The starting design is a 63-residue minibinder that lays its first helix against tRNA (cytidine(56)-2'-O)-methyltransferase, with further contacts from its loops and second helix.

Target: MQSHPEVAVLRYGHRPGRDDRMTTHVGLTARALGADRVLFPDNATQAAETVRDITGRFGGPFDVERTTELNATIEDWPGVVVHLTMYGEQLQSVDDEIRTTHREEPVLVVVGGEKVPGDVYEAADWNVGVTNQPHSEVAGLAVFLDRLFDGRELEQGYENAERRVIPEELGKHVVDVEDGDHAEGAAAGDGD

Starting design: SDYTPEEKKIMHRLMELTIMLYGQFVEADGSGFLRPTMEEFAKEFIFDVNDPYFIKQWNKYVN

This is the structural model for those sequences.
């Protein structure tokens, strides 16, 4: 989403070996639903490598950063901070205001993988619950981003993609993106 | 039955978006660590593995 103030997603907390899949999904969801970059804790090396590899193969732009300075990033953010937590205000109560604010200010979306300290709640401009029922942090992120961009993120194309997914009625089909070789998703005996 | 109609719509949107995106990620994953079973995925994302809507989305986007 090139014509909007920045949207960045920050993964707060990461335990290698335990959170690898979920942290990776945070990054991949952020990329797929219109965010400009993801910030991971510095120990999330496998997640960062996977998201960068997928960005290279399926296109971008999308930036992946690892940092030891998560709290400073939150405190020094030049726009609004939204912390996604099931204990926050209901999304539908605040999403119009957040969307309006995003017309002029960059948004940092904070997603915790475990209990976050009270300092994060205090630093956030909104603490937002996507629903008051249990759900994964990735599912909450997906719905929040979809609401923030009002569905426009689902129409975006990617630059420099080597492959793309073609939805089908009973499954999915992946094709290589090549000059003039593929009109429809039939792979020409390439092993895909 | 435990959810209001509004809550059910939100839960269905959560399922639809996350499972659709997962289907894209499974195809892209060269290492295999992104490929839990349907049961593992449901547990990890806190979905009911026996919910017909969940199963429908899984079959559509992953299988």
């Amino acid at each position: 989403m090139q014509s909007h103030p920045e949207v960045a997603v920050l993964r707060y907390g990461h335990r290698p070996g335990r959170d690898d899949r979920m942290t990776t999904h945070v990054g991949l969801t952020a990329r797929a639903l219109g965010a400009d970059r993801v910030l991971f804790p510095d120990n999330a090396t496998q997640a960062a490598e996977t998201v960068r590899d997928i960005t290279g193969r399926f296109g971008g732009p999308f930036d992946v950063e690892r940092t030891t300075e998560l709290n400073a990033t939150i405190e020094d953010w030049p726009g609004v901070v939204v912390h996604l937590t099931m204990y926050g205000e209901q999304l539908q109560s605040v999403d119009d205001e957040i969307r309006t604010t995003h017309r002029e200010e960059p948004v940092l979306v904070v997603v915790g993988g475990e209990k976050v300290p009270g300092d994060v709640y205090e630093a956030a401009d909104w603490n937002v619950g996507v629903t008051n029922q249990p759900h994964s942090e990735v599912a909450g992120l997906a719905v929040f981003l979809d609401r923030l961009f009002d569905g426009r993120e689902l129409e975006q194309g990617y630059e420099n993609a080597e492959r793309r997914v073609i939805p089908e009625e009973l499954g999915k089909h992946v094709v290589d993106v090549e000059d003039g070789d593929h009109a429809e998703g039939a792979a020409a005996g390439d092993g895909d | 039955s435990d959810y209001t109609p509004e809550e059910k719509k939100i839960m269905h949107r959560l399922m639809e978006l996350t499972i659709m995106l997962y289907g894209q990620f499974v195809e892209a994953d060269g290492s295999g660590f992104l490929r839990p079973t349907m049961e593992e995925f449901a547990k990890e994302f806190i979905f009911d593995v026996n919910d017909p809507y969940f199963i429908k989305q899984w079959n559509k986007y992953v299988n």

Along the first helix, binder Leu14, Leu17 and Leu21 meet largely nonpolar target surface, while Tyr22 and Phe25 lie against target His25. From the second helix, Glu44 forms a salt bridge with target Arg21.

None of these binders has been made or assayed; all structures and binding effects are computed. Each mutant is compared with the parent, the best design so far.

## Mutant 1

D29G: keep or toss, binding-wise?

Prediction: Either. Binding is about the same, and the parent stays. Binder Asp29, at the end of the first helix, only grazes target Arg57, so there may be little to lose. The glycine mutant's placement is uncertain.

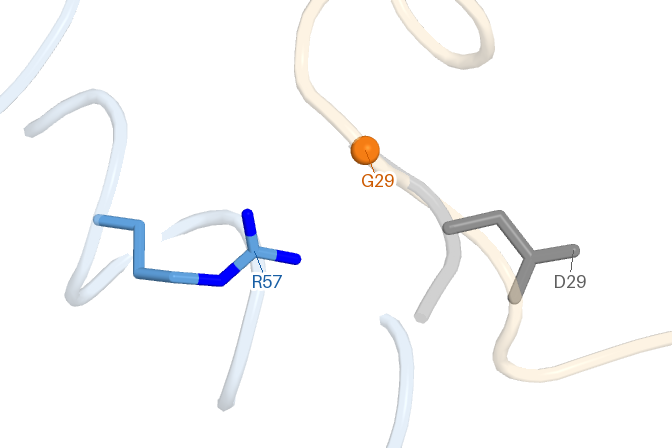
D29G overlaid on the parent's pose near target Arg57, with the old side chain gray, the new residue orange and target residues blue. Throughout, dashed lines are the polar contacts of just the one model drawn; some don't hold up in repeat predictions, and the text doesn't count them.

## Mutant 2

Does F25T sacrifice binding strength?

Prediction: No, strength is preserved, and the parent stays. Binder Phe25 rests against target His25 and Leu28. The smaller threonine just brushes Leu28, and binder Tyr22 loses its contact with target His25. The contacts do not explain why these losses are tolerated.

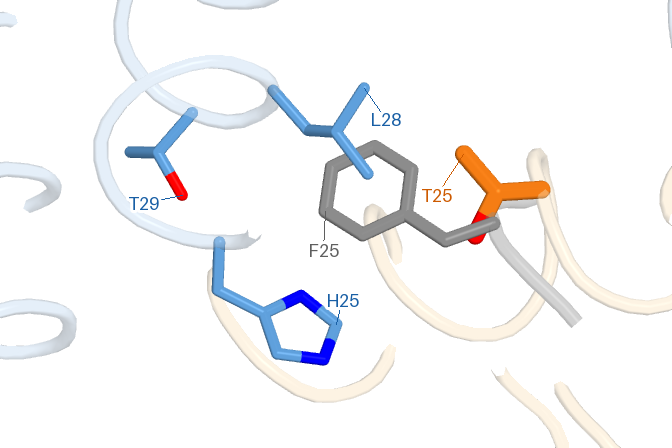
F25T with target His25, Leu28 and Thr29.

## Mutant 3

Could you say whether F25R is a favourable change for binding?

Prediction: Neutral, neither favourable nor harmful, so Phe25 remains. A flexible, charged side chain replaces the binder's ring and cannot be placed reliably. Together with the threonine result, this suggests the ring is dispensable.

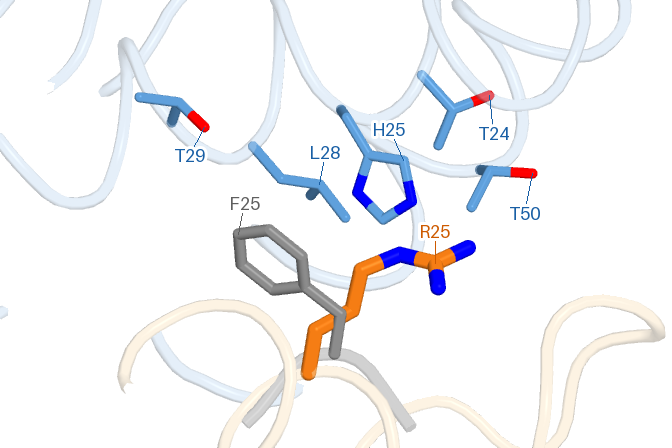
F25R with target Thr24, His25, Leu28, Thr29 and Thr50.

## Mutant 4

Does R13N leave binding unchanged?

Prediction: No, binding goes down, and the change is dropped. Binder Arg13, on the first helix, forms a salt bridge with target Asp146. Short, neutral asparagine cannot supply that charge pairing, which probably explains the loss, though its own position is uncertain.

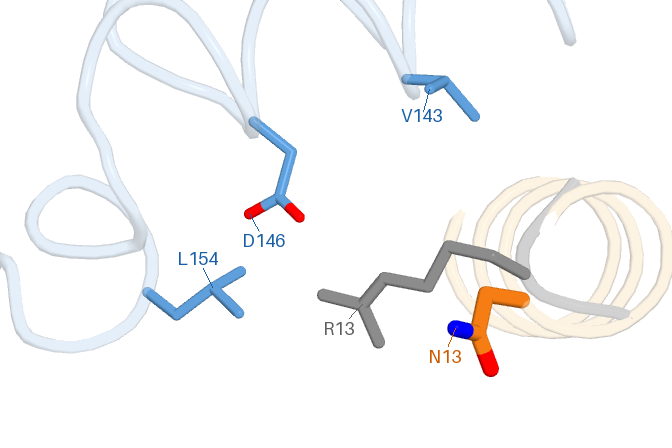
R13N overlaid on the parent's pose, with target Val143, Asp146 and Leu154.

## Mutant 5

Does binding survive F33D intact?

Prediction: Yes, essentially intact, and the parent stays. In the binder's loop, Phe33 touches target Thr24 and Gln46 and makes a backbone hydrogen bond to Arg21. Such a bond needs no ring, but the aspartate's pose is too uncertain to tell whether it persists.

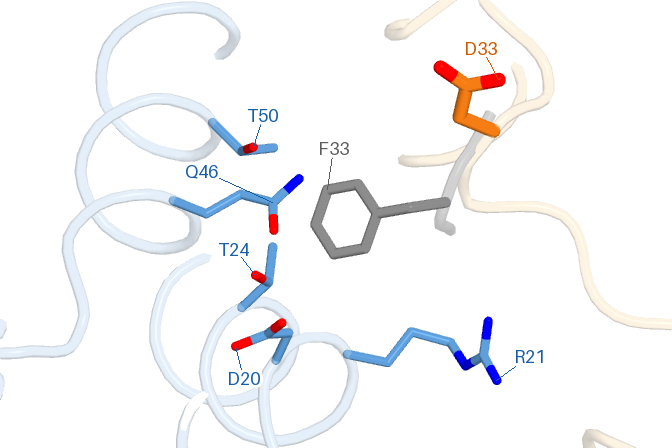
F33D overlaid on the parent's pose, with target Asp20, Arg21, Thr24 and Gln46.

## Mutant 6

V26L: keep or toss?

Prediction: Either. Binding is unaffected, and Val26 remains. Neither side chain makes lasting contact with the target from this first-helix position, so the extra carbon presumably has little to act on.

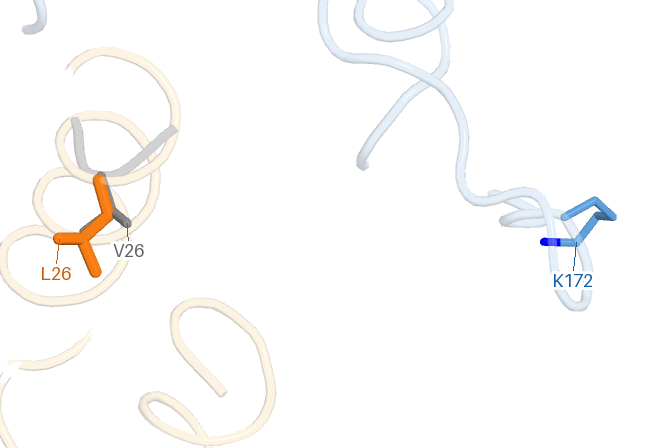
V26L with target Lys172.

## Mutant 7

Does Y22H sacrifice binding strength?

Prediction: No, strength improves, and this mutant becomes the parent. Binder Tyr22 simply leans on target His25, whereas His22 keeps that contact and adds a hydrogen bond. Histidine's ring nitrogens can donate or accept such bonds, a likely source of the gain. Elsewhere, binder Phe25 picks up target Thr29, and binder Glu27 parts from target Lys172.

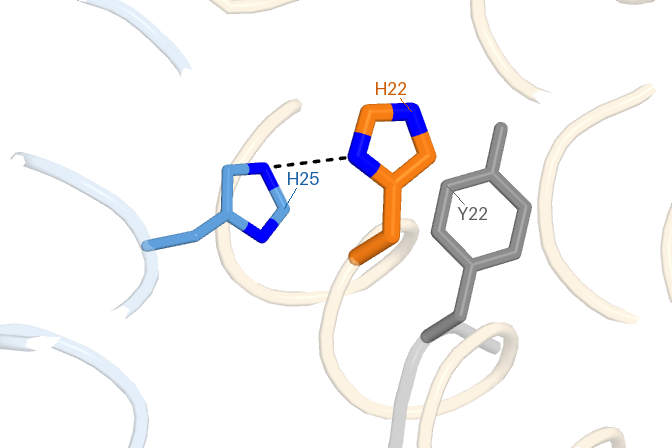
Y22H with target His25.

## Mutant 8

Is L21Q a favourable change for binding?

Prediction: No, strongly unfavourable, and it is dropped. In the parent, Leu21 on the first helix sits against target Leu33. Glutamine has no dependable pose, but its polar amide is probably a poor match for this greasy surface.

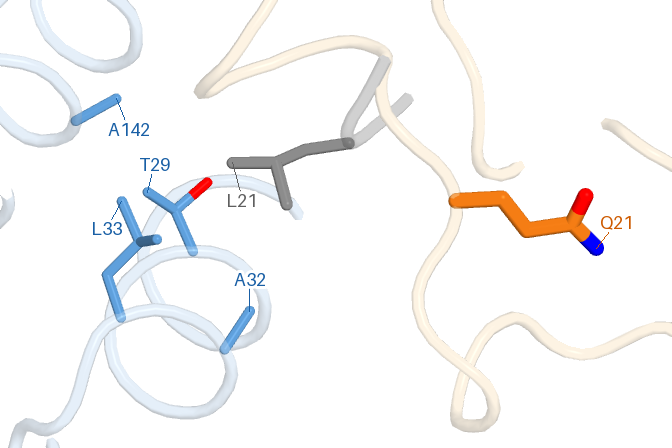
L21Q overlaid on the parent's pose, with target Thr29, Ala32, Leu33 and Ala142.

## Mutant 9

Does H22F leave binding unchanged?

Prediction: No, binding goes down, so the binder keeps His22. Phenylalanine still touches target His25 but loses the hydrogen bond. The binder also shifts, taking its Phe33 off target Thr24. Since histidine beats both phenylalanine and tyrosine, a well-placed polar atom seems to matter beyond ring contact alone.

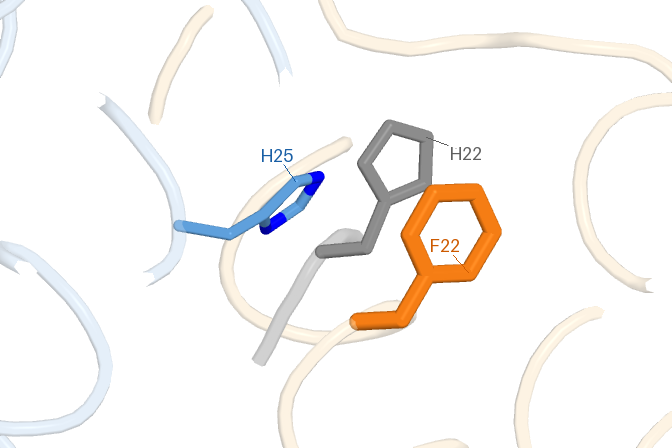
H22F with target His25.

## Mutant 10

Does binding survive L34Q intact?

Prediction: No, it weakens, and the change is dropped. Leu34, in the binder's loop, rests on target Thr24; glutamine only skims target Arg21 and Gln46. As the binder moves, its Phe25 loses target Thr29 and Ala32 and its Phe33 loses target Asp20, although its Leu21 gains Thr29. The leucine may help seat the loop.

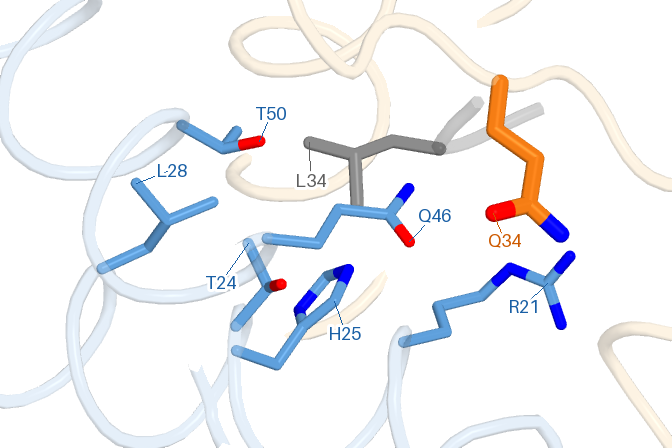
L34Q with target Arg21, Thr24, His25 and Gln46.

## Mutant 11

L14M: keep or toss, for binding?

Prediction: Keep; binding improves greatly, making this the parent. Binder Leu14 contacts target His135, Ala139 and Val143. Methionine retains these and reaches target Val130 and Thr131, suggesting that a longer, unbranched chain fills the site better. The pose adjusts too: binder Arg13 and Leu17 gain target Val143, and binder Leu21 gains target Thr29, while binder Thr18 and Phe25 give up contacts.

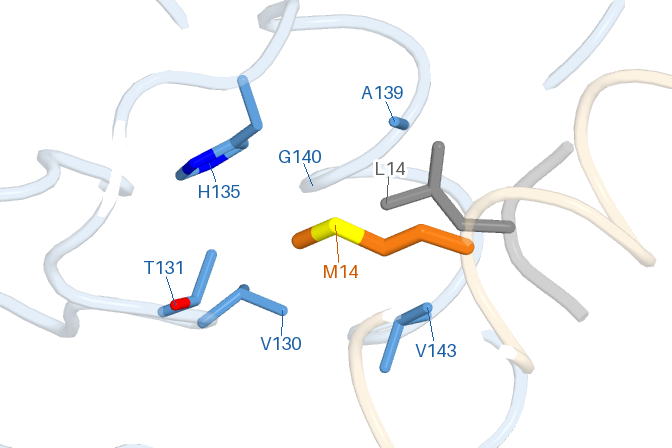
L14M with target Val130, Thr131, His135, Ala139 and Val143.

## Mutant 12

Does G30K sacrifice binding strength?

Prediction: Yes, a great deal, and the change is dropped. Binder Gly30, just past the first helix, lightly touches target Arg57. Lysine brings a positive charge near target Arg163, and the binder shifts. New contacts form elsewhere, but its Met14 loses target Thr131 and its Leu21 loses target Ala32. Repulsion is a plausible cause, as is losing glycine's backbone freedom.

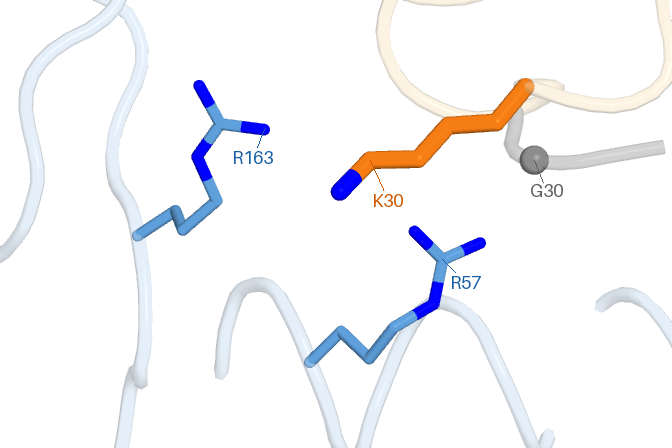
G30K with target Arg57 and Arg163.

## Mutant 13

Would you call Q24V favourable for binding?

Prediction: Neutral, so the parent stays. Gln24, on the binder's first helix, makes only glancing contact with target Val165, and valine does the same with target Pro167. The position appears peripheral. Binder Leu34 gains contact with target Thr24, to no clear benefit.

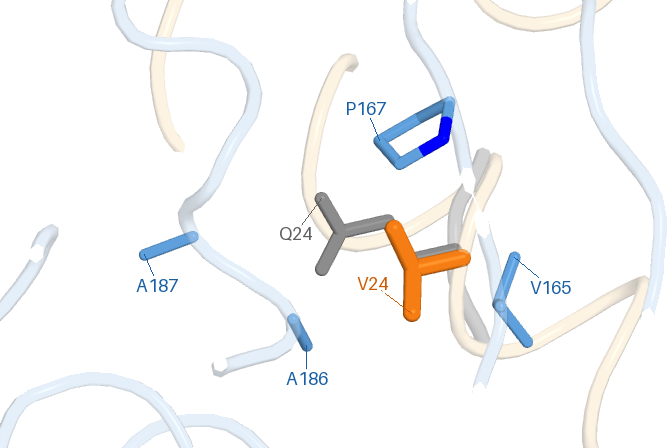
Q24V with target Val165, Pro167, Ala186 and Ala187.

## Mutant 14

Does P36M leave binding unchanged?

Prediction: No, binding goes up, and this mutant becomes the parent. Both proline and methionine lie against target Arg21 from the binder's loop. Elsewhere, binder His22 regains its hydrogen bond to target His25, absent in the parent, and binder Thr18 and Phe25 recover target Ala139 and Thr29, respectively. Target Arg21, however, loses its salt bridge with binder Glu44 and its hydrogen bond with the backbone of binder Phe33. A more flexible loop may let the first helix settle, but these mixed contacts leave the cause open.

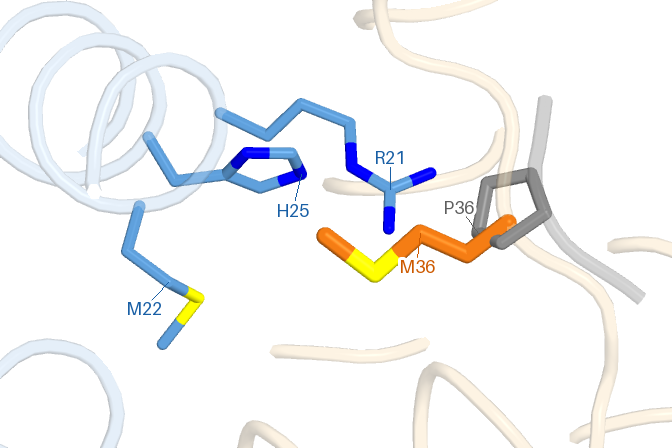
P36M with target Arg21, Met22 and His25.

## Mutant 15

Does binding survive T18A intact?

Prediction: Yes, intact, and the parent stays. Threonine and alanine both meet target Ala139 from the first helix, so the hydroxyl seems unnecessary. Binder Ile10 and Gln24 gain contacts with target Arg147 and Ala186, respectively, while binder Glu7 lets go of target Gln133.

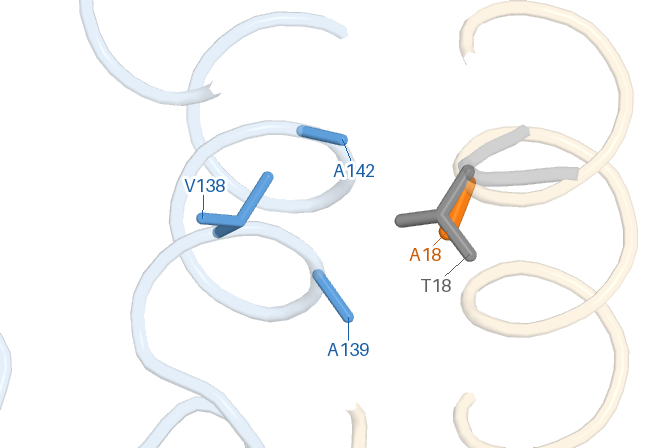
T18A with target Val138, Ala139 and Ala142.

## The resulting design

The best design carries Y22H, L14M and P36M. It is predicted to bind far better than the start, and its interface is modelled with confidence.

Final design: SDYTPEEKKIMHRMMELTIMLHGQFVEADGSGFLRMTMEEFAKEFIFDVNDPYFIKQWNKYVN

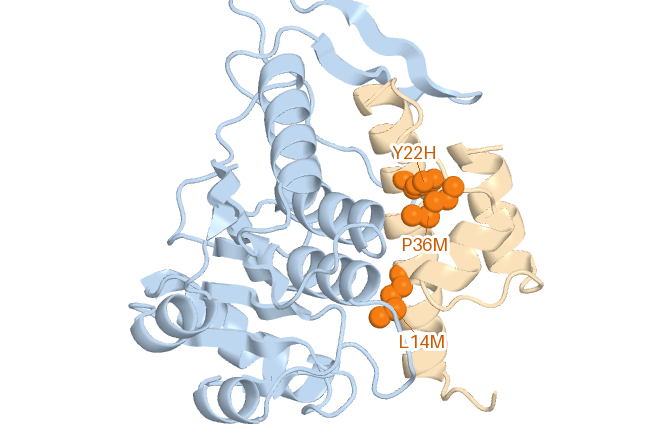
The final complex, with the target pale blue, the binder pale orange and the side chains changed by L14M, Y22H and P36M as orange spheres.

## What this target wants

On the binder's first helix, the predictions favour methionine at 14, reaching from target Val143 to Val130, and nonpolar leucine at 21, against target Leu33. Polar partners accompany them: arginine at 13 for target Asp146 and histidine at 22 for target His25. In the following loop, they favour glycine at 30, leucine at 34 and methionine over proline at 36.

Binder positions 18, 24, 25, 26, 29 and 33 tolerate the changes tried, even though several touch the target. The predictions argue most strongly against glutamine at 21 and lysine at 30, near target Arg163, and also against asparagine at 13, phenylalanine at 22 and glutamine at 34.